# Designing a minibinder against xylose isomerase

The target was bacterial xylose isomerase, an enzyme that interconverts xylose and xylulose. The sequence used may cover only part of the protein.

Target sequence: MGRREGYETLLNTDLRQEREQIGRFMQMVVEHKHKIGFQGTLLIEPKPQEPTKHQYDYDVATVYGFLKQFGLEKEIKVNIEANHATLAGHSFHHEIATAIALGIFGSVDANRAIHS

The site combined a helical face, running from the target's Q17 to I36, with a strand containing L42 to I44 and nearby loops, including the N-terminus. The binder was a 70-residue minibinder that presented four strands to this surface.

Starting binder: DDVDVDELTMTLRLQDDDDGDDDPLTILIRQRRTVDDDDVTYTNVAIFTNVNTGETSTLTSKAKFPRSSQ

In silico complex, binder last:
């Protein structure tokens, strides 16, 4: 879940209205998932720089702030990819420990981070 | 013209605890932001695809705000 490309988009963007509109939509997504009968947990993967910087899913703590604002923290958890944790300026284990402490740990993708 | 259209595509992962089997559902989310003279409009679409049957359902929303010129 990310922000748009373009420097002007950030300058001309009301962060409150963007968070409100996407937050309400994510509530609808959760409701629809239940309506069509799927039981699994939705995961957001925190990504600090994809597609652009200043993402709403920058890191675990940022995702938590979003989820908590809209009452989604029991329905949506995080999938932590080691590369994205490093890009956010954290260690892989920091992001995992943070997610566990905040009760939103879902899963990990320990892809190629151990080769650095 | 003053119409500015941005699009964002993302896929949400469904964690199915079915012992690592394929996810039974994919959710593709597209957000479109349109900026014209008076308004900023957000149009969101989520496409839910049952991977096993190919069956889809679609969820949409639209939010319109007055354009800030500050």
């Amino acid at each position: 879940m990310g922000r748009r490309e373009g420097y002007e988009t950030l300058l001309n963007t009301d962060l409150r209205q963007e968070r409100e509109q996407i937050g309400r939509f994510m509530q609808m997504v959760v409701e629809h998932k239940h309506k069509i009968g799927f039981q699994g947990t939705l995961l957001i993967e925190p990504k600090p720089q994809e597609p652009t910087k200043h993402q709403y899913d920058y890191d675990v703590a940022t995702v938590y702030g979003f989820l908590k604002q809209f009452g989604l923290e029991k329905e949506i958890k995080v999938n932590i990819e080691a590369n994205h944790a490093t890009l956010a300026g954290h260690s892989f284990h920091h992001e995992i420990a943070t997610a566990i402490a905040l009760g939103i740990f879902g899963s990990v993708d320990a892809n190629r981070a151990i080769h650095s | 013209d003053d119409v500015d259209v941005d699009e964002l595509t993302m896929t949400l992962r469904l964690q199915d605890d079915d012992d690592g089997d394929d996810d039974p559902l994919t959710i593709l989310i597209r957000q479109r932001r349109t900026v014209d003279d008076d308004d900023v409009t957000y149009t969101n679409v989520a496409i839910f695809t049952n991977v096993n049957t190919g069956e889809t359902s679609t969820l949409t929303s639209k939010a319109k705000f007055p354009r800030s010129s500050q």

All structures and effects on binding described here came from computer prediction, not from laboratory measurement. In each round, a script edited the current lead, the best design up to that point.

## The start of the target helix and the N-terminal loop

Round 1 made the edit Y42R on the binder's third strand. The tyrosine had hydrogen-bonded to the target's Q17 and E18 and rested against both, as well as Q21. Relative to the starting design, predicted affinity was sharply lowered. No reliable binding arrangement emerged. Arginine might have paired with the target's E18, but a flexible, charged chain was probably a poor substitute for a flat ring with a hydroxyl at its tip.

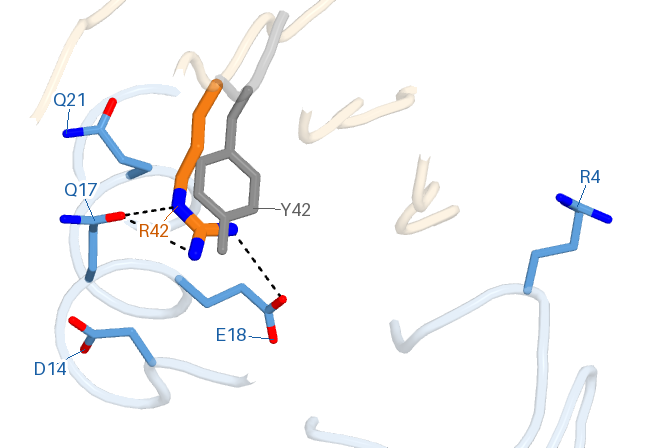
Y42R near the target's Q17, E18 and Q21, with the old side chain in gray, the new one in orange and target residues in blue. Each close-up shows one of several predicted models, with close polar atoms joined by dashes; the text goes by what most predictions agree on, which may be fewer bonds.

Round 2 made D6S on the first strand, where the aspartate had formed a salt bridge with the target's R4. Versus the current lead, this variant was predicted to be the stronger binder. Serine made no lasting contact, but the binder's L8 reached the target's R3 and Y56, and its Q15 gained a hydrogen bond to the target's T41. Giving up the salt bridge may have let the strand settle better. D6S was carried forward as the current lead.

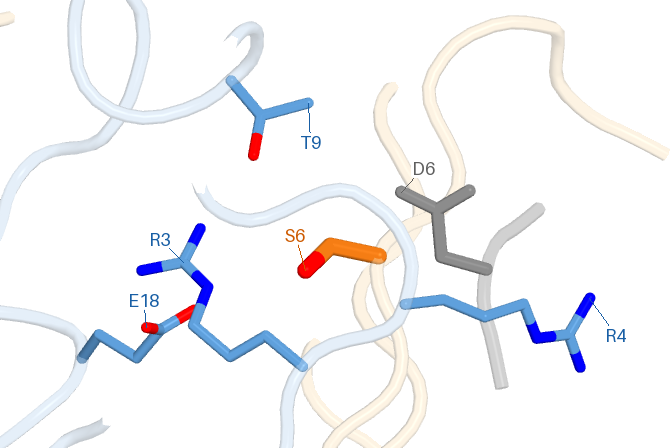
D6S near the target's R3, R4 and E18.

Round 3 combined L8R+F48V. The binder's L8 had touched the target's M1, G2, R3 and Y56, while its F48 had covered the target's V29, H32 and I36. The modelled binding of this variant was on par with that of the current lead, which stayed in place. Arginine kept the target's Y56 and formed a salt bridge with E18, whereas valine reached only H32. A gain may have offset a loss, or neither edit may have mattered much.

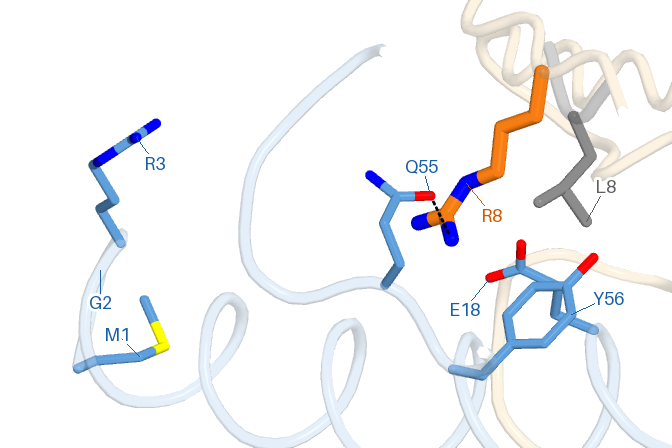
L8R among the target's M1, G2, R3, E18 and Y56.

## Along the helical face and the F38 loop

Round 4 made I27Y+N44V. The binder's I27 had nestled against the target's V29 and L42, and its N44 had hydrogen-bonded to the target's Q21 and touched F25. In the prediction, this mutant looked like a long step backward. It found no dependable pose. Tyrosine may have been too large for the space, and valine could not supply the hydrogen bond, but the two effects were not separated.

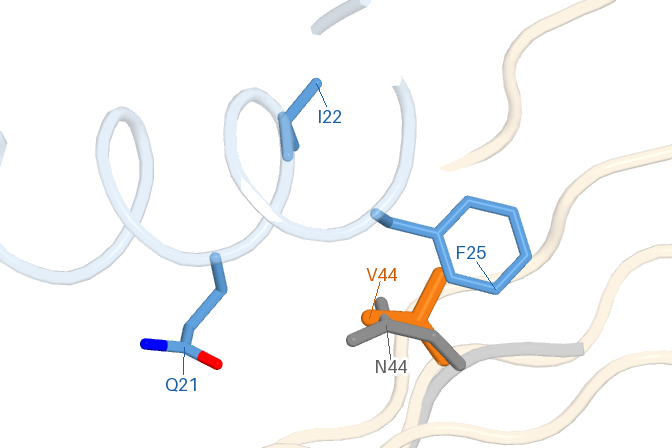
N44V beside the target's Q21, I22 and F25.

Round 5 made L25M on the second strand, replacing a leucine that lay against the target's K33 and F38. Relative to the current lead, computed affinity was lowered. Methionine kept the target's F38 but exchanged K33 for I36, and the binder's L8 and M10 lost contacts around the N-terminus. Leucine's compact, branched shape probably fitted better than a longer, more flexible chain.

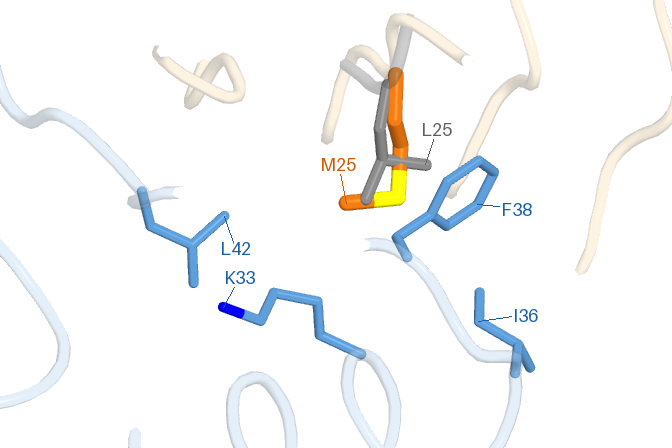
L25M near the target's K33, I36 and F38.

Round 6 made F65Y on the fourth strand, where the ring had rested on the target's Q17 and Q21. Versus the current lead, the variant was expected to be an equally good binder, and it was not adopted. Tyrosine kept the same partners, so its hydroxyl apparently neither helped nor interfered.

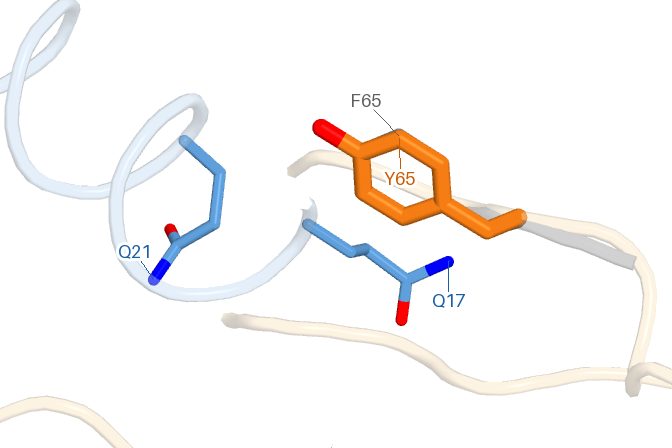
F65Y beside the target's Q17 and Q21.

Round 7 paired V45I+A46F. The binder's V45 had only grazed the target's F25, while its A46 had sat against that ring. Predicted binding was far weaker than that of the current lead. The complex had no trustworthy pose. An alanine already touching its partner leaves little room for a phenyl ring, so crowding was a plausible cause, although V45I may have contributed.

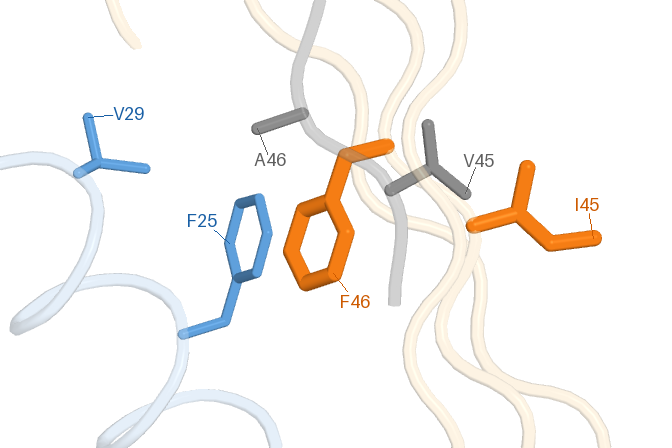
V45I+A46F near the target's F25 and V29.

Round 8 made L25Y+F48L, replacing the binder's leucine at the target's K33 and F38 and its phenylalanine at the target's V29, H32 and I36. This mutant looked like a major setback in the model. Tyrosine retained only the target's F38, and the new leucine had no stable partner. The binder's Q15 also lost its added hydrogen bond to the target's T41. Since a smaller residue at 48 had been tolerated in round 3, the tyrosine was the likelier culprit, though this pair could not show that.

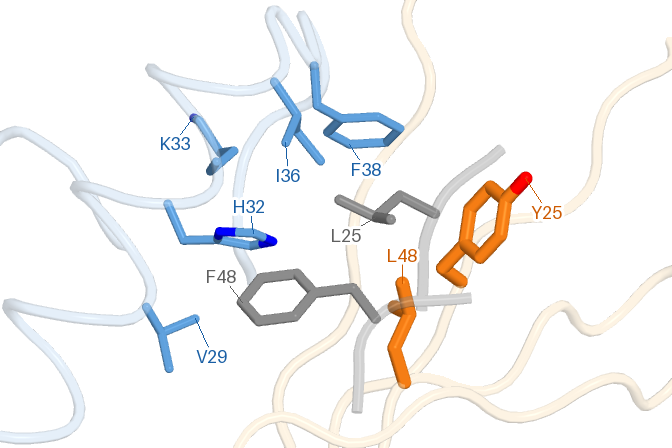
L25Y+F48L near the target's V29, H32, K33, I36 and F38.

## Around the target's Q21 and its helical neighbors

Round 9 made Y42L. In the current lead, this tyrosine hydrogen-bonded to the target's Q17 and lay across Q17, E18 and Q21. Predicted affinity fell steeply. Leucine still touched the target's E18 and Q21 but lost Q17, and the whole binder shifted. Together with Y42R, this suggested that neither charge nor hydrophobicity alone could replace tyrosine's combination of ring and hydroxyl.

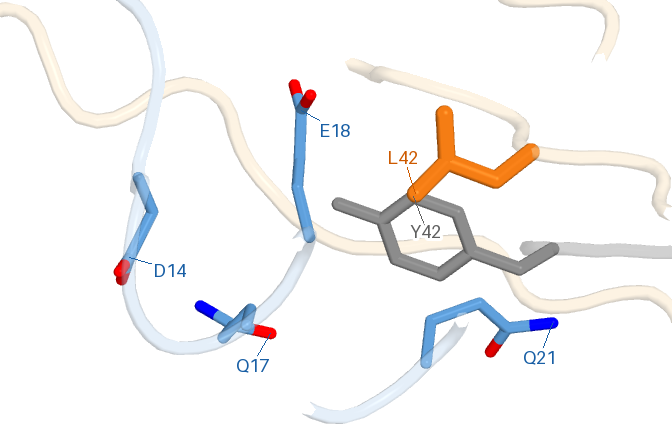
Y42L near the target's D14, Q17, E18 and Q21.

Round 10 made T60I, at a fourth-strand threonine that merely brushed the target's F25 and M28. The variant was predicted to bind about as well as the current lead, which was retained. Isoleucine likewise only skimmed the target's F25. Strand side chains alternate between faces, and the binder's L59 and S61 faced the helix, so position 60 probably pointed away.

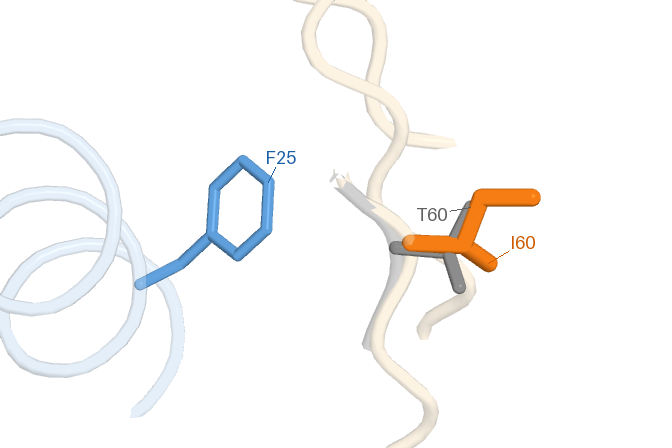
T60I with the target's F25.

Round 11 made Q31R, replacing a second-strand glutamine that hydrogen-bonded to the target's Q21. The computed binding was much weaker than that of the current lead. The new arginine and the binder's R33 both formed salt bridges with the target's E18. Meanwhile, the binder's M10 lost the target's M26, and its Q15 lost a hydrogen bond to the target's T41. The new ion pairs may have pulled the sheet out of its best fit.

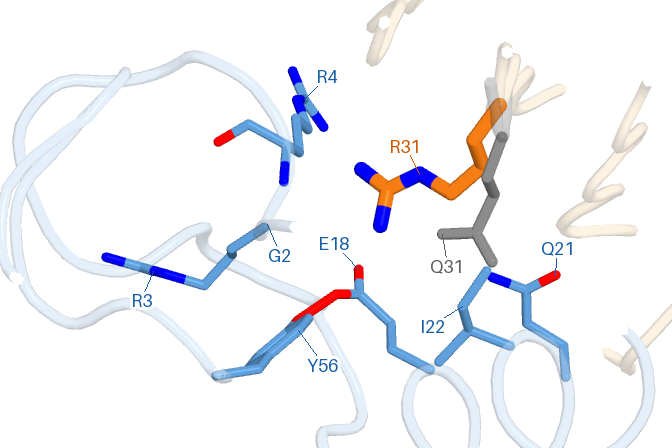
Q31R near the target's R4, E18, Q21, I22 and Y56.

Round 12 made L25F, again at the leucine touching the target's K33 and F38. As modelled, the mutant looked like a large step backward. Phenylalanine kept only the target's F38, while the binder's L14 lost the target's G40 and its Q15 lost a hydrogen bond to T41. The tyrosine variant had shown those same losses, suggesting that a ring here disturbed the neighboring strand.

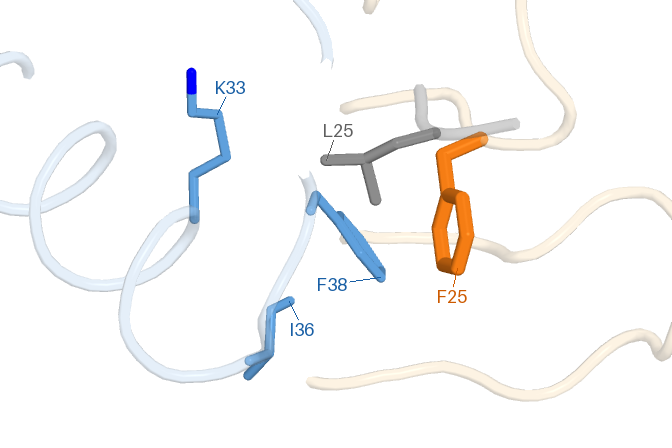
L25F near the target's K33, I36 and F38.

Round 13 made A63V, at an alanine in marginal contact with the target's Q21. Relative to the current lead, predicted affinity was neither raised nor lowered, and the edit was dropped. Valine found no consistent partner, and the binder's Y42 moved its hydrogen bond from the target's Q17 to E18. Either partner apparently suited the tyrosine.

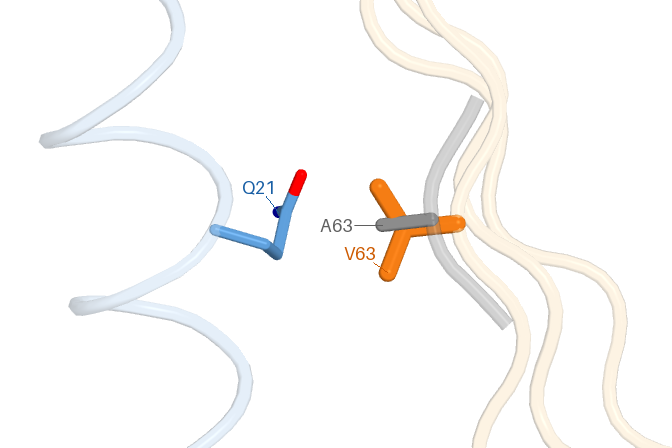
A63V with the target's Q21.

Round 14 combined L25K+S61D. The binder's L25 had contacted the target's K33 and F38, and its S61 had contacted the target's F25 and M28. Versus the current lead, this was predicted to be the weaker binder. Lysine kept only the target's F38, while aspartate retained the serine's partners. Both edits put charge against hydrophobic side chains, which probably cost favorable interactions with water, but neither was tested alone.

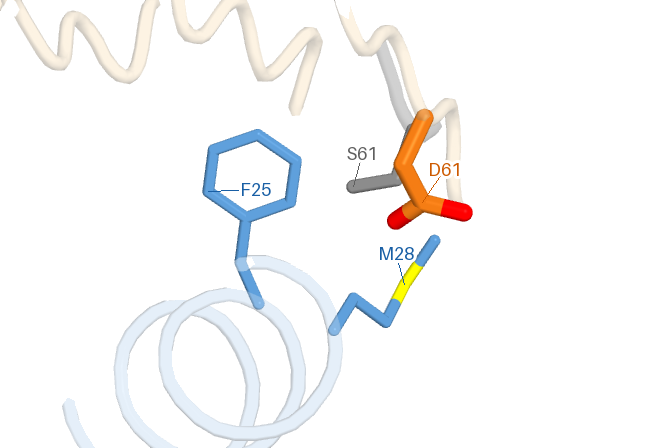
S61D beside the target's F25 and M28.

## The binder's first strand and N-terminus

Round 15 made E7R+R13Q. The binder's E7 had formed a backbone hydrogen bond and a salt bridge with the target's R4. Its R13 had paired, backbone to backbone, with the target's L43 and also lain against it. Modelled binding was far weaker than that of the current lead. The binder shifted, and its R7 moved to the target's H54 and Y56. Glutamine kept the backbone pairing and hydrogen-bonded to the target's E45. Repulsion from the target's R4 may explain the move, but either edit could have caused the weakening.

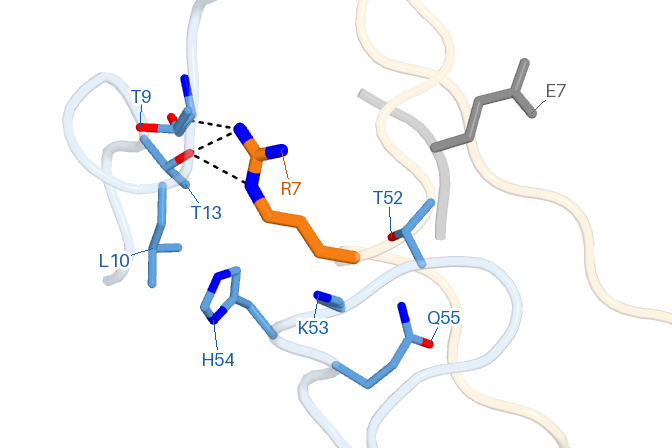
E7R near the target's T52, K53, H54 and Q55, with the old binder laid onto the new pose.

Round 16 made L8K+L12E. The binder's L8 had touched the target's M1, G2, R3 and Y56, and its L12 had rested on the target's I44. The mutant looked like a step backward in the prediction. Lysine had no regular contact, glutamate only brushed the target's G40, T41 and L43, and the pose shifted. The binder's R13 and Q15 lost their backbone pairing with the target. Because a positive charge at 8 had been tolerated in round 3, placing glutamate beside the target's hydrophobic I44 seemed the likelier problem, though this remained untested.

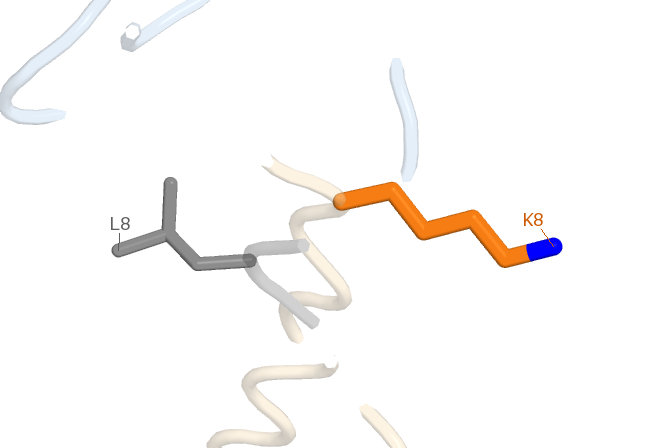
L8K with the old binder laid onto the new pose and no target residue close enough to be drawn.

Round 17 made R13M alone, at the arginine that paired with and leaned on the target's L43. Predicted affinity was greatly lowered. Methionine preserved both interactions, although the binder's Q15 lost a hydrogen bond to the target's T41 and its F48 lost the target's I36. These contacts did not explain so large a drop. Arginine's charged tip, near the target's E45 and N79, may have mattered, which would also fit the R13Q variant.

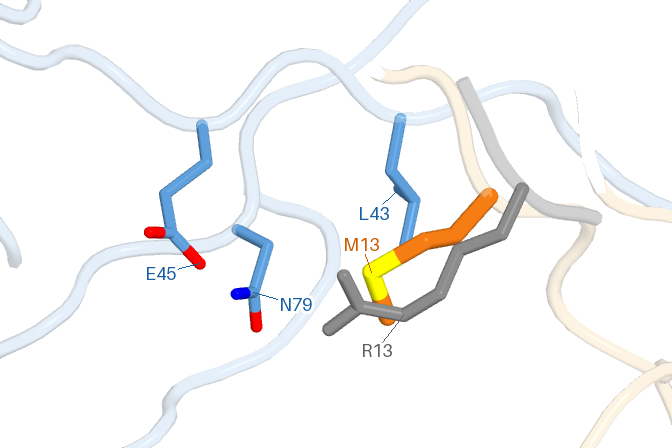
R13M near the target's L43, E45 and N79.

Round 18 made D2V+D4E near the binder's N-terminus, where neither aspartate had a persistent target contact. Versus the current lead, this variant was predicted to be the stronger binder, and both edits were kept. Valine remained unengaged and glutamate just grazed the target's N12, while the binder's L8 and Q31 gained contact with the target's I22. The benefit was probably indirect and could not be assigned to either edit.

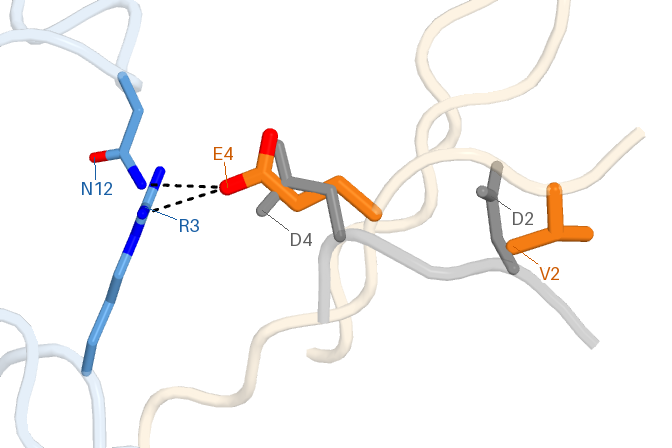
D2V+D4E near the target's R3 and N12.

## The assembled interface

The best design overall carried D2V+D4E+D6S. It was predicted to bind far better than the starting design, with a confidently modelled interface.

Final binder: DVVEVSELTMTLRLQDDDDGDDDPLTILIRQRRTVDDDDVTYTNVAIFTNVNTGETSTLTSKAKFPRSSQ

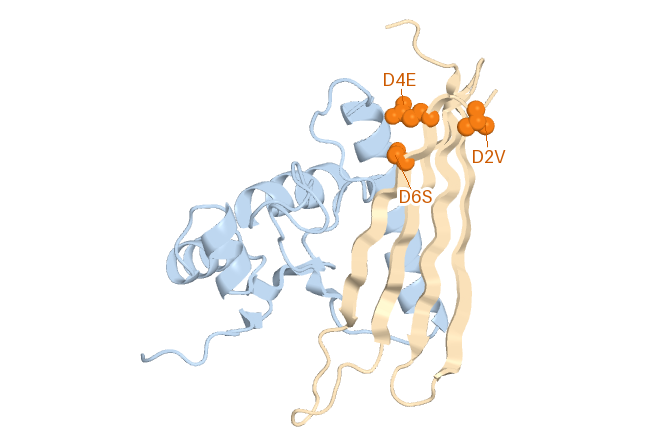
The whole final complex, with the target in pale blue, the binder in pale orange and the side chains that differ from the start as orange spheres.

The predictions favored a binder that paired its backbone with the target's T41 and L43, through Q15 and R13, and laid a mostly hydrophobic sheet over the helix. The binder's I27, I29, A46 and L59 covered the target's F25, M28 and V29, while its M10 and L12 met the target's I44.

The clearest preferences on the binder were tyrosine at 42 against the target's Q17, E18 and Q21, leucine at 25 against the target's F38, arginine at 13, and glutamine over arginine at 31. Paired edits more tentatively supported a small residue at 46, isoleucine at 27, asparagine at 44, glutamate at 7 and uncharged residues at 12 and 61. Positions 60, 63 and 65 tolerated the modest changes tried.

The predictions disfavored extra bulk at closely fitted positions and charge against hydrophobic patches, and a new salt bridge was no guarantee of improvement. They favored preserving the central contacts while adjusting the binder's acidic N-terminal stretch, where all the retained edits lay.